# Mutations in a minibinder against ribonuclease VapC

The target is the bacterial ribonuclease VapC.

Target sequence: MKLQKIVVDTSVIVKWLVTDNELYVNKAQQLLKDAIKGKITLLAPSLARYELGNSIVKRKMELPFAFDALATSYKAPVNFINETEDLALLTYRIAHEYGITYYDASFIALAREEGDVLITDNPKHQAKIKEVKVVALKDY

Starting binder sequence: SFIEKIRAHHRNLKAMVAKFADEPEVVAYIRSVAVGFFDRQAKRIKPGSPDWLEVQAQRAEFQ

Here is the predicted structure of the unmutated complex.
Amino acid sequence: MKLQKIVVDTSVIVKWLVTDNELYVNKAQQLLKDAIKGKITLLAPSLARYELGNSIVKRKMELPFAFDALATSYKAPVNFINETEDLALLTYRIAHEYGITYYDASFIALAREEGDVLITDNPKHQAKIKEVKVVALKDY
Amino acid sequence: SFIEKIRAHHRNLKAMVAKFADEPEVVAYIRSVAVGFFDRQAKRIKPGSPDWLEVQAQRAEFQ
């Protein structure tokens, strides 16, 4: 049986690492459970690790708790995918065509090339991209 | 205080285990994350102190 491959962006992953004042925590927990149980495969571009680190920095957490959040991200059931030349060229084409950042395009390119769908907490920018199915976390 | 924040997180971890009590794979994942948390916090506490012993006891609940 072919498992659904879901690309998640940083906004979704963060909900597993920090839970105070976050929305749709139950939906993020369902996604995590499904991945742990092997019902789905979770993907993200390796860039997402840096975005996670920066998100933790912005929260101004006490150092021991920030270290815990970051360390926990390495236990997350997400396959972080390194960029290849082919993926980079696709990423650039998407960024150029839709007028979005290379960083945002990297999640879309991965979803188009390796995944079935992109899940994001906030689909505002991605909703206009016709070549990939984008699902808001709240709708999971 | 530092120890009070650890106690709050301990309660959150226990609640997570209870929420997923009928999902053994998820519980195992939560336990692994919890052990890591307490190990990291214990490094910031004087070994053998009352707070350190409390953290070790909390850790043992998730092993």
């Amino acid at each position: 049986m072919k498992l659904q491959k879901i690309v998640v962006d940083t906004s979704v992953i963060v909900k597993w690492l920090v839970t105070d004042n976050e929305l749709y925590v139950n939906k993020a927990q369902q996604l995590l459970k499904d991945a742990i149980k092997g019902k789905i495969t979770l993907l993200a571009p390796s860039l997402a690790r840096y975005e996670l680190g920066n998100s933790i920095v912005k929260r101004k957490m006490e150092l021991p708790f920030a270290f815990d959040a970051l360390a926990t991200s390495y236990k997350a059931p997400v396959n972080f995918i390194n960029e290849t030349e082919d993926l980079a060229l696709l990423t650039y084409r998407i960024a150029h065509e839709y007028g979005i950042t290379y960083y945002d395009a990297s999640f879309i390119a991965l979803a188009r090339e390796e995944g079935d769908v992109l899940i994001t907490d906030n689909p505002k920018h991605q909703a206009k991209i016709k070549e990939v199915k984008v699902v808001a976390l709240k709708d999971y | 205080s530092f120890i009070e924040k650890i106690r709050a997180h301990h309660r959150n971890l226990k609640a997570m285990v209870a929420k997923f009590a009928d999902e053994p794979e998820v519980v195992a994942y939560i336990r692994s994350v919890a052990v890591g948390f307490f190990d990291r916090q214990a490094k910031r506490i004087k070994p053998g102190s009352p707070d350190w012993l409390e953290v070790q006891a909390q850790r043992a609940e998730f092993q």

All structures and binding effects described here were predicted by computation, and none was measured.

## Design 1

Binder Val26 to Ala and Arg40 to Lys were made in the starting sequence, the initial reference. Val26 had rested against target Lys33, while Arg40 touched target Ala71 and formed a salt bridge with Asp68.

The modelled interaction became much weaker, and no reliable binding arrangement emerged. Lysine keeps the charge but lacks arginine's broad hydrogen-bonding group, and alanine offers less packing surface, so either change may have contributed.

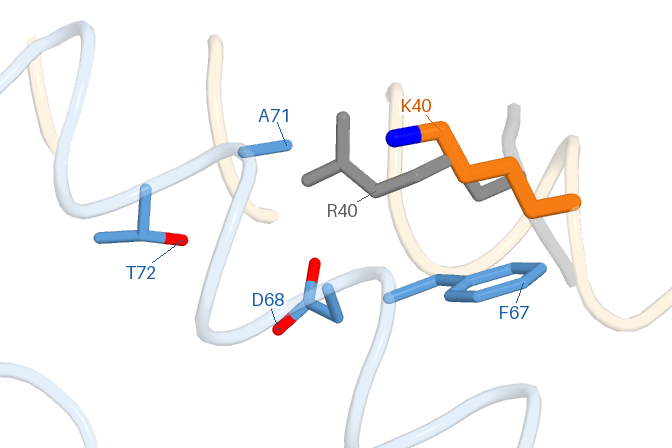
Arg40 to Lys near target Asp68 and Ala71, with the old side chain gray, the new one orange and target residues blue. Dashes in these pictures mark polar contacts in a single prediction; the text counts only contacts that most of the models share.

## Design 2

The binder mutations were Lys5 to Tyr, Lys19 to Arg and Glu25 to Asp. On the target, Lys5 had paired with Glu62 and touched Phe65, Lys19 hydrogen-bonded to Asn26 and Gln29, and Glu25 grazed Ile36 and Lys37.

Predicted binding weakened sharply. Arg19 still bonded to both partners and Asp25 gained a salt bridge with Lys37, but Tyr5 kept only Phe65. Losing the charge pair with Glu62 was a plausible cause.

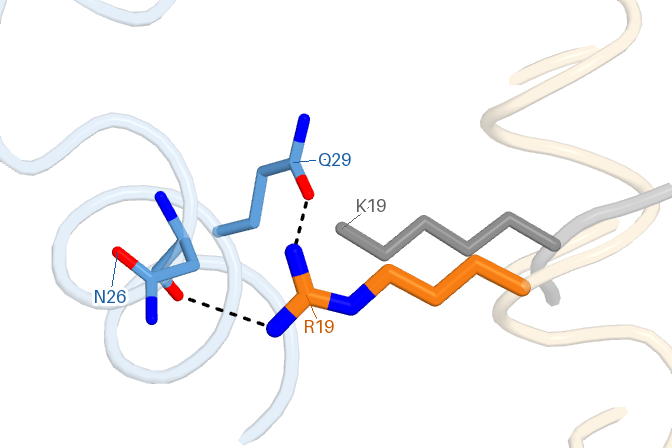
Lys19 to Arg beside target Asn26 and Gln29.

## Design 3

This design combined Glu23 to Asn with Val26 to Gly. Glu23, in the loop between the binder's first two helices, had formed salt bridges with target Lys33 and Lys37, and Val26 also touched Lys33.

The result was a far weaker modelled interaction, with the binder's placement uncertain. Asparagine cannot balance the lysines' charge, and glycine both removes packing and tends to loosen a helix.

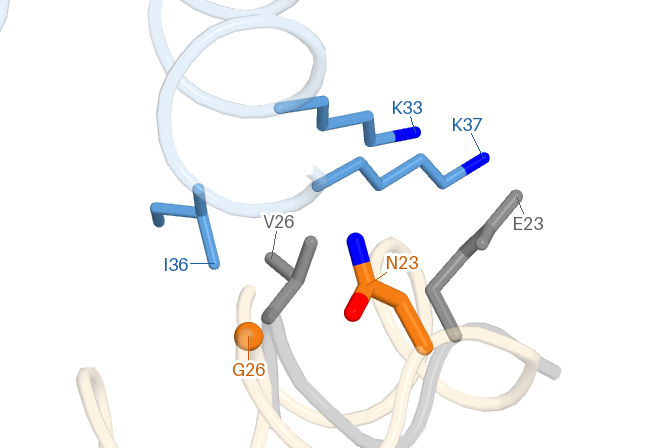
Glu23 to Asn and Val26 to Gly near target Lys33, Ile36 and Lys37.

## Design 4

Two basic binder residues were exchanged, Lys19 to Arg and Arg40 to Lys. The first had bonded to target Asn26 and Gln29, and the second had paired with target Asp68.

Predicted binding fell steeply, leaving no dependable model of the complex. Both charges were preserved, which suggested that side-chain shape mattered at one or both sites.

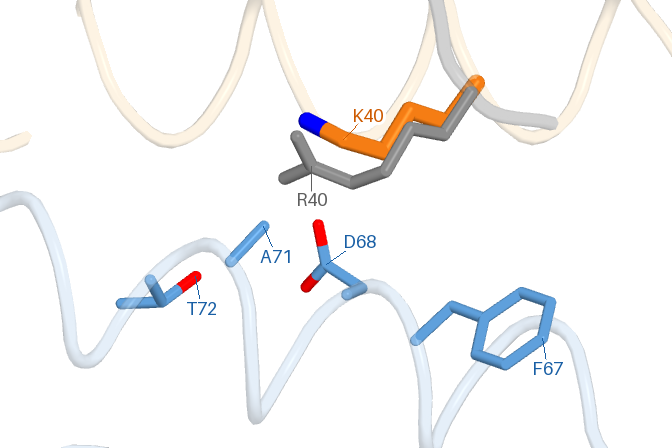
Arg40 to Lys with target Phe67, Asp68, Ala71 and Thr72.

## Design 5

The binder's second helix received Glu25 to Phe, Tyr29 to Phe and Arg40 to Asn. Glu25 had skirted the interface, Tyr29 lay against target Leu32, Ile36 and Lys75, and Arg40 paired with target Asp68.

The modelled interaction was much weaker, and the binder found no well-defined position. Short, neutral asparagine cannot form the Asp68 salt bridge, although the phenylalanines may also have been costly.

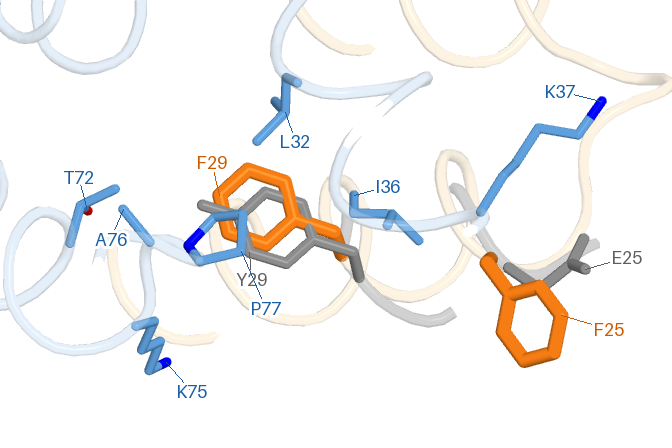
Tyr29 to Phe and Glu25 to Phe near target Leu32, Ile36, Lys37 and Lys75.

## Design 6

Here the binder carried Lys19 to Gly, Glu25 to Arg and Tyr29 to Phe. Lys19 had bonded to target Asn26 and Gln29, Glu25 brushed target Ile36 and Lys37, and Tyr29 met target Leu32, Ile36 and Lys75.

Binding was predicted to be weaker. Gly19 made no lasting contact, Arg25 bonded to the Lys37 backbone, and Phe29 traded Leu32 for target Ala76. Several other packing contacts disappeared, so the cost may have extended beyond the missing Lys19 hydrogen bonds.

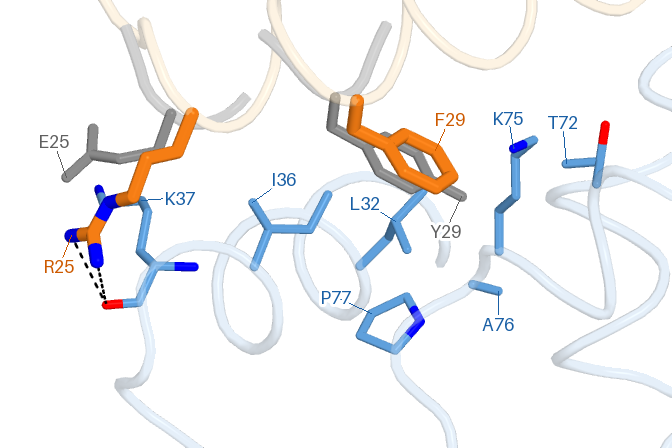
Tyr29 to Phe and Glu25 to Arg beside target Ile36, Lys37, Lys75 and Ala76.

## Design 7

Phe37 to Asn, Gln41 to Tyr and Arg44 to Tyr altered one face of the binder's second helix. Phe37 had contacted target Phe65 and Asp68, Gln41 only grazed target Pro64 and Asp68, and Arg44 rested on Pro64.

The modelled interaction grew stronger, and this design became the reference. Asn37 and Tyr41 both hydrogen-bonded to Asp68, Tyr41 covered Phe65, and Tyr44 stayed on Pro64. Binder Ile6 also reached Phe65. Giving the aspartate polar partners while keeping the nearby hydrophobic surface covered probably helped, though no single mutation could be credited.

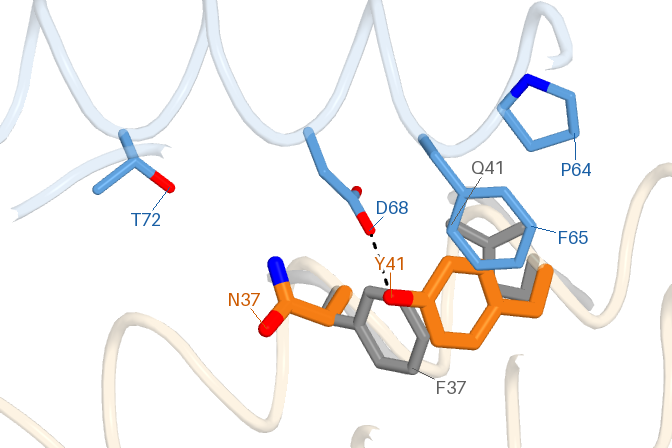
Gln41 to Tyr and Phe37 to Asn near target Pro64, Phe65, Asp68 and Thr72.

## Design 8

Lys19 to Gly and Val26 to Ile were introduced into the new reference. Binder Lys19 had bonded to target Asn26 and Gln29, and Val26 touched target Lys33 and Ile36.

Predicted binding weakened. Ile26 retained both partners, whereas Gly19 had none, and binder Glu23 and Val33 each lost some packing. As in design 6, removing the Lys19 hydrogen bonds was a likely contributor.

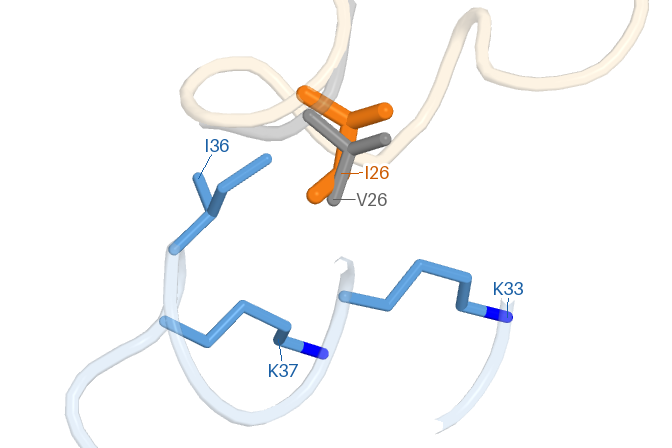
Val26 to Ile beside target Lys33, Ile36 and Lys37.

## Design 9

The binder changes were Glu23 to Lys, Arg40 to His and Tyr41 to Leu. Glu23 had bridged target Lys33 and Lys37, Arg40 paired with target Asp68, and Tyr41 bonded to Asp68 while covering target Phe65.

A large drop in the modelled interaction followed, without a credible bound structure. Lys23 would face like charges, and neither mostly neutral histidine nor leucine is likely to replace the bonds to Asp68.

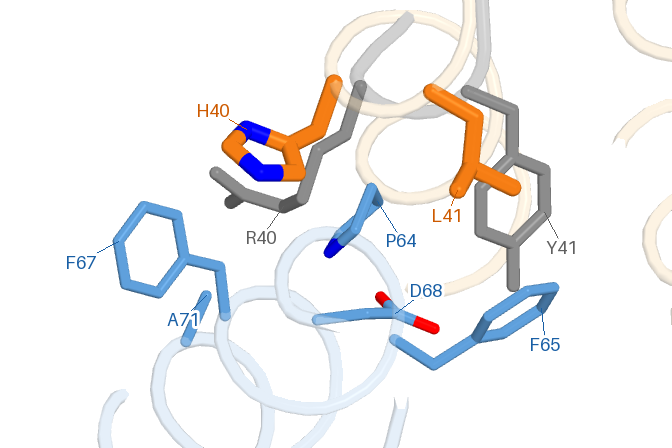
Arg40 to His and Tyr41 to Leu near target Pro64, Phe65 and Asp68.

## Design 10

Phe20 to Leu accompanied Glu23 to Lys. Binder Phe20 had lain against target Gln29 and Lys33, next to the Glu23 salt bridges with Lys33 and Lys37.

The modelled interaction was far weaker, and its geometry could not be trusted. Repulsion from the two target lysines was the simplest explanation, although losing the aromatic ring may have added to it.

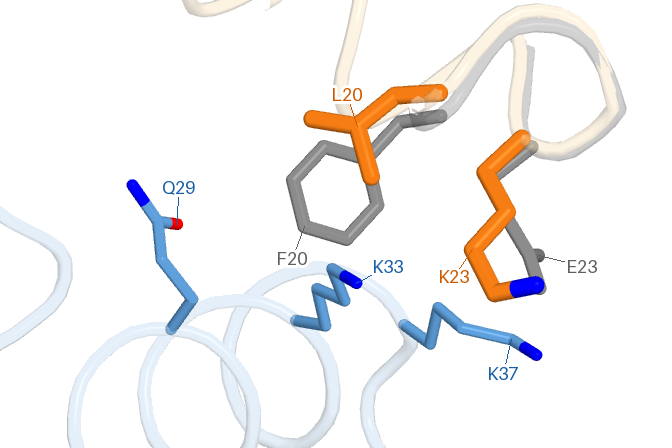
Glu23 to Lys and Phe20 to Leu with target Gln29, Lys33 and Lys37.

## Design 11

This design paired Val33 to Gln with Tyr41 to Val. Binder Val33 had touched target Thr72, while Tyr41 covered target Phe65 and bonded to Asp68.

Predicted binding became much weaker. Gln33 shifted to target Lys75, whose hydrogen bond with binder Ser32 disappeared, and Val41 touched target Pro64 and Phe65 but not Asp68. The larger glutamine may have disturbed its neighbors, and valine may have been too short to span the patch.

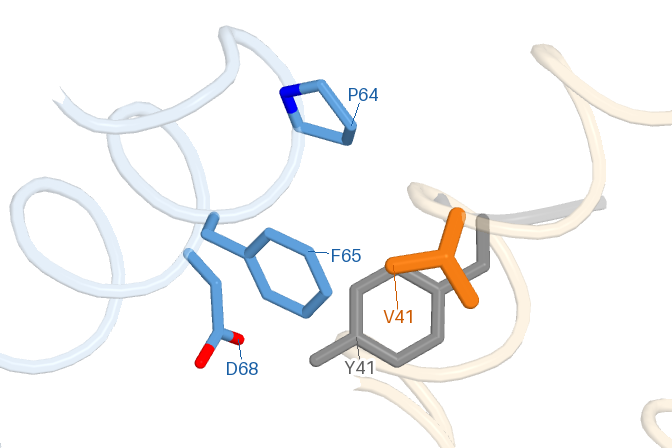
Tyr41 to Val beside target Pro64, Phe65 and Asp68.

## Design 12

Lys5 to Glu, Val33 to Gly and Arg40 to His were made together in the binder. Lys5 and Arg40 had formed salt bridges with target Glu62 and Asp68, respectively, and Val33 touched target Thr72.

The modelled interaction weakened greatly, with no convincing placement of the binder. Two charge pairs were probably lost at once, and glycine may have destabilized the second helix.

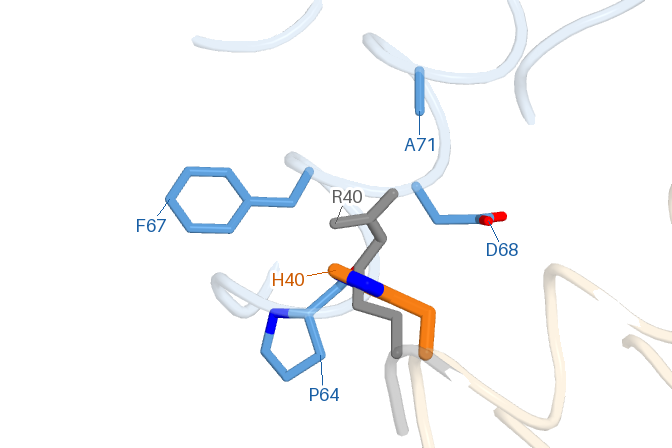
Arg40 to His near target Pro64, Phe67, Asp68 and Ala71.

## Design 13

The binder received Glu23 to Asp and Tyr41 to Phe. Glu23 had paired with target Lys33 and Lys37, and Tyr41 lay on target Phe65 and Asp68, hydrogen-bonding to the latter.

Predicted binding strengthened, making this the new reference. Asp23 kept both salt bridges, and Phe41 kept the packing without the hydrogen bond. Binder Glu25 now paired with Lys37, and Tyr29 bonded to the target Lys75 backbone. The shorter acid may have let this end of the binder settle closer, but the two mutations were not separated.

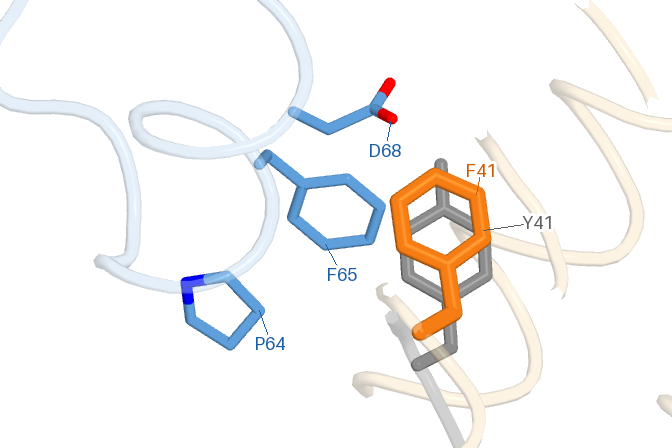
Tyr41 to Phe beside target Pro64, Phe65 and Asp68.

## Design 14

Leu13 to Phe and Trp52 to Tyr affected the binder's first and third helices. Neither original residue had consistently touched the target.

The modelled interaction became weaker. The replacements also stayed clear of the target, while binder His9 gained contact with target Phe65. The contacts did not explain the decline, which may have reflected altered packing within the binder.

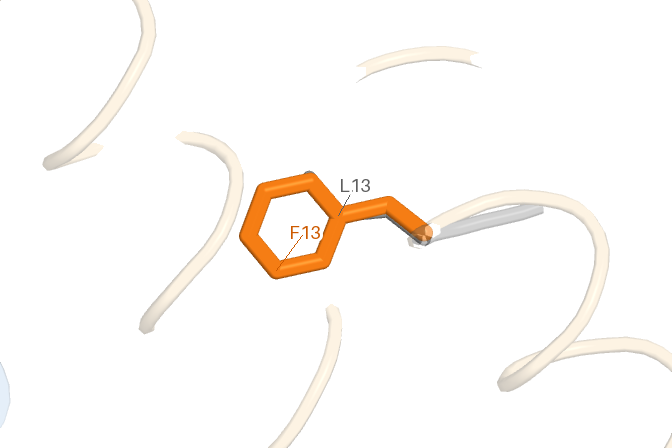
Leu13 to Phe, with no target residue close enough to be drawn.

## Design 15

The binder mutations were Glu25 to Pro and Phe41 to Glu. Glu25 had paired with target Lys37, and Phe41 rested on target Phe65 and Asp68.

Predicted binding was essentially unchanged, and the reference was retained. Pro25 only grazed target Ile36. Glu41 kept both packing partners despite sharing Asp68's charge, while binder Asn37 lost its bonds to target Asp68 and Thr72. New packing by binder Tyr29, Val33 and Arg40 may have compensated.

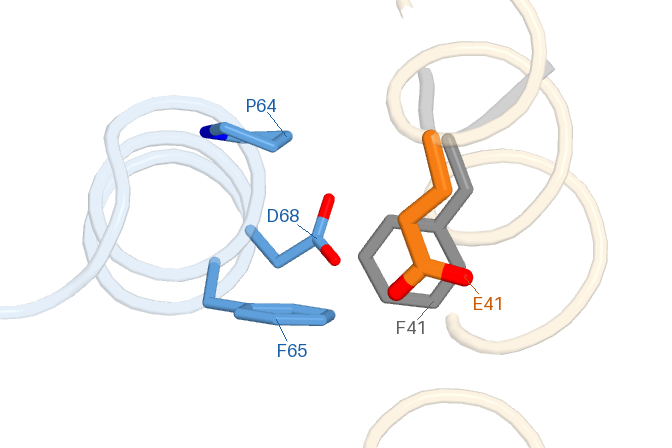
Phe41 to Glu near target Pro64, Phe65 and Asp68.

## Design 16

This design combined Lys5 to Glu, Lys19 to Glu and Glu25 to Asp. Binder Lys5 and Glu25 had paired with target Glu62 and Lys37, respectively, and Lys19 bonded to target Asn26 and Gln29.

The modelled interaction proved much weaker. Glu5 kept only a contact with target Phe65, Glu19 had no stable partner, and Asp25 merely brushed target Ile36. Because design 15 tolerated losing the Glu25 salt bridge, the two charge reversals were the likelier causes.

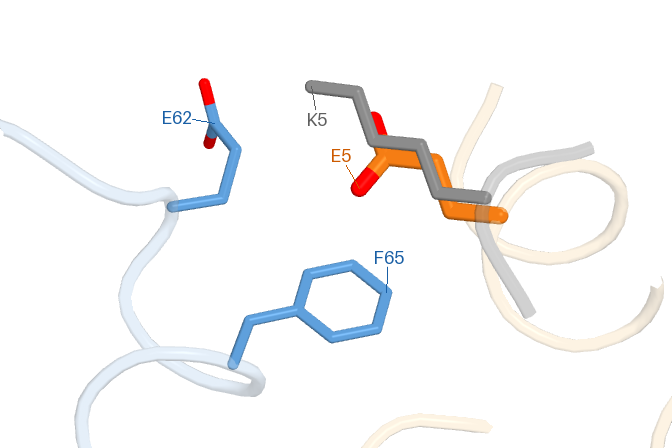
Lys5 to Glu beside target Glu62 and Phe65.

## The best design and what the predictions favored

Design 13 was the best overall, with a confidently modelled interface and much stronger predicted binding than the starting binder. It carried Glu23 to Asp, Phe37 to Asn, Gln41 to Phe and Arg44 to Tyr.

Final binder sequence: SFIEKIRAHHRNLKAMVAKFADDPEVVAYIRSVAVGNFDRFAKYIKPGSPDWLEVQAQRAEFQ

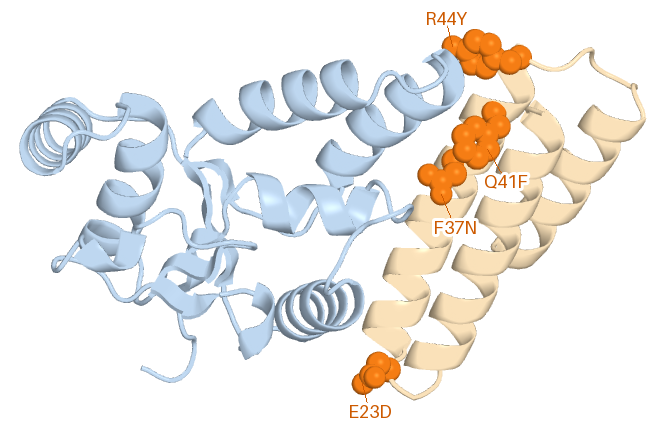
The final complex, with the target pale blue, the binder pale orange and side chains that differ from the start as orange spheres.

The predictions favored matched polar partners: binder Lys5 at target Glu62, Lys19 at Asn26 and Gln29, an acid at position 23 between Lys33 and Lys37, and Arg40 with Asn37 at Asp68. They also favored nonpolar cover, from binder Phe2, Ile6, Phe41 and Tyr44 over target Pro64 and Phe65, and from Phe20, Val26, Tyr29 and Val33 around target Lys33, Ile36 and Lys75. Binder positions 25 and 41 tolerated some variety.

Because mutations always came in groups, individual preferences remain inferences. With that caveat, the predictions favored avoiding any replacement of Arg40, loss of the charge at binder position 5 or 23, removal of Lys19, and shrinking of Val26 or Val33.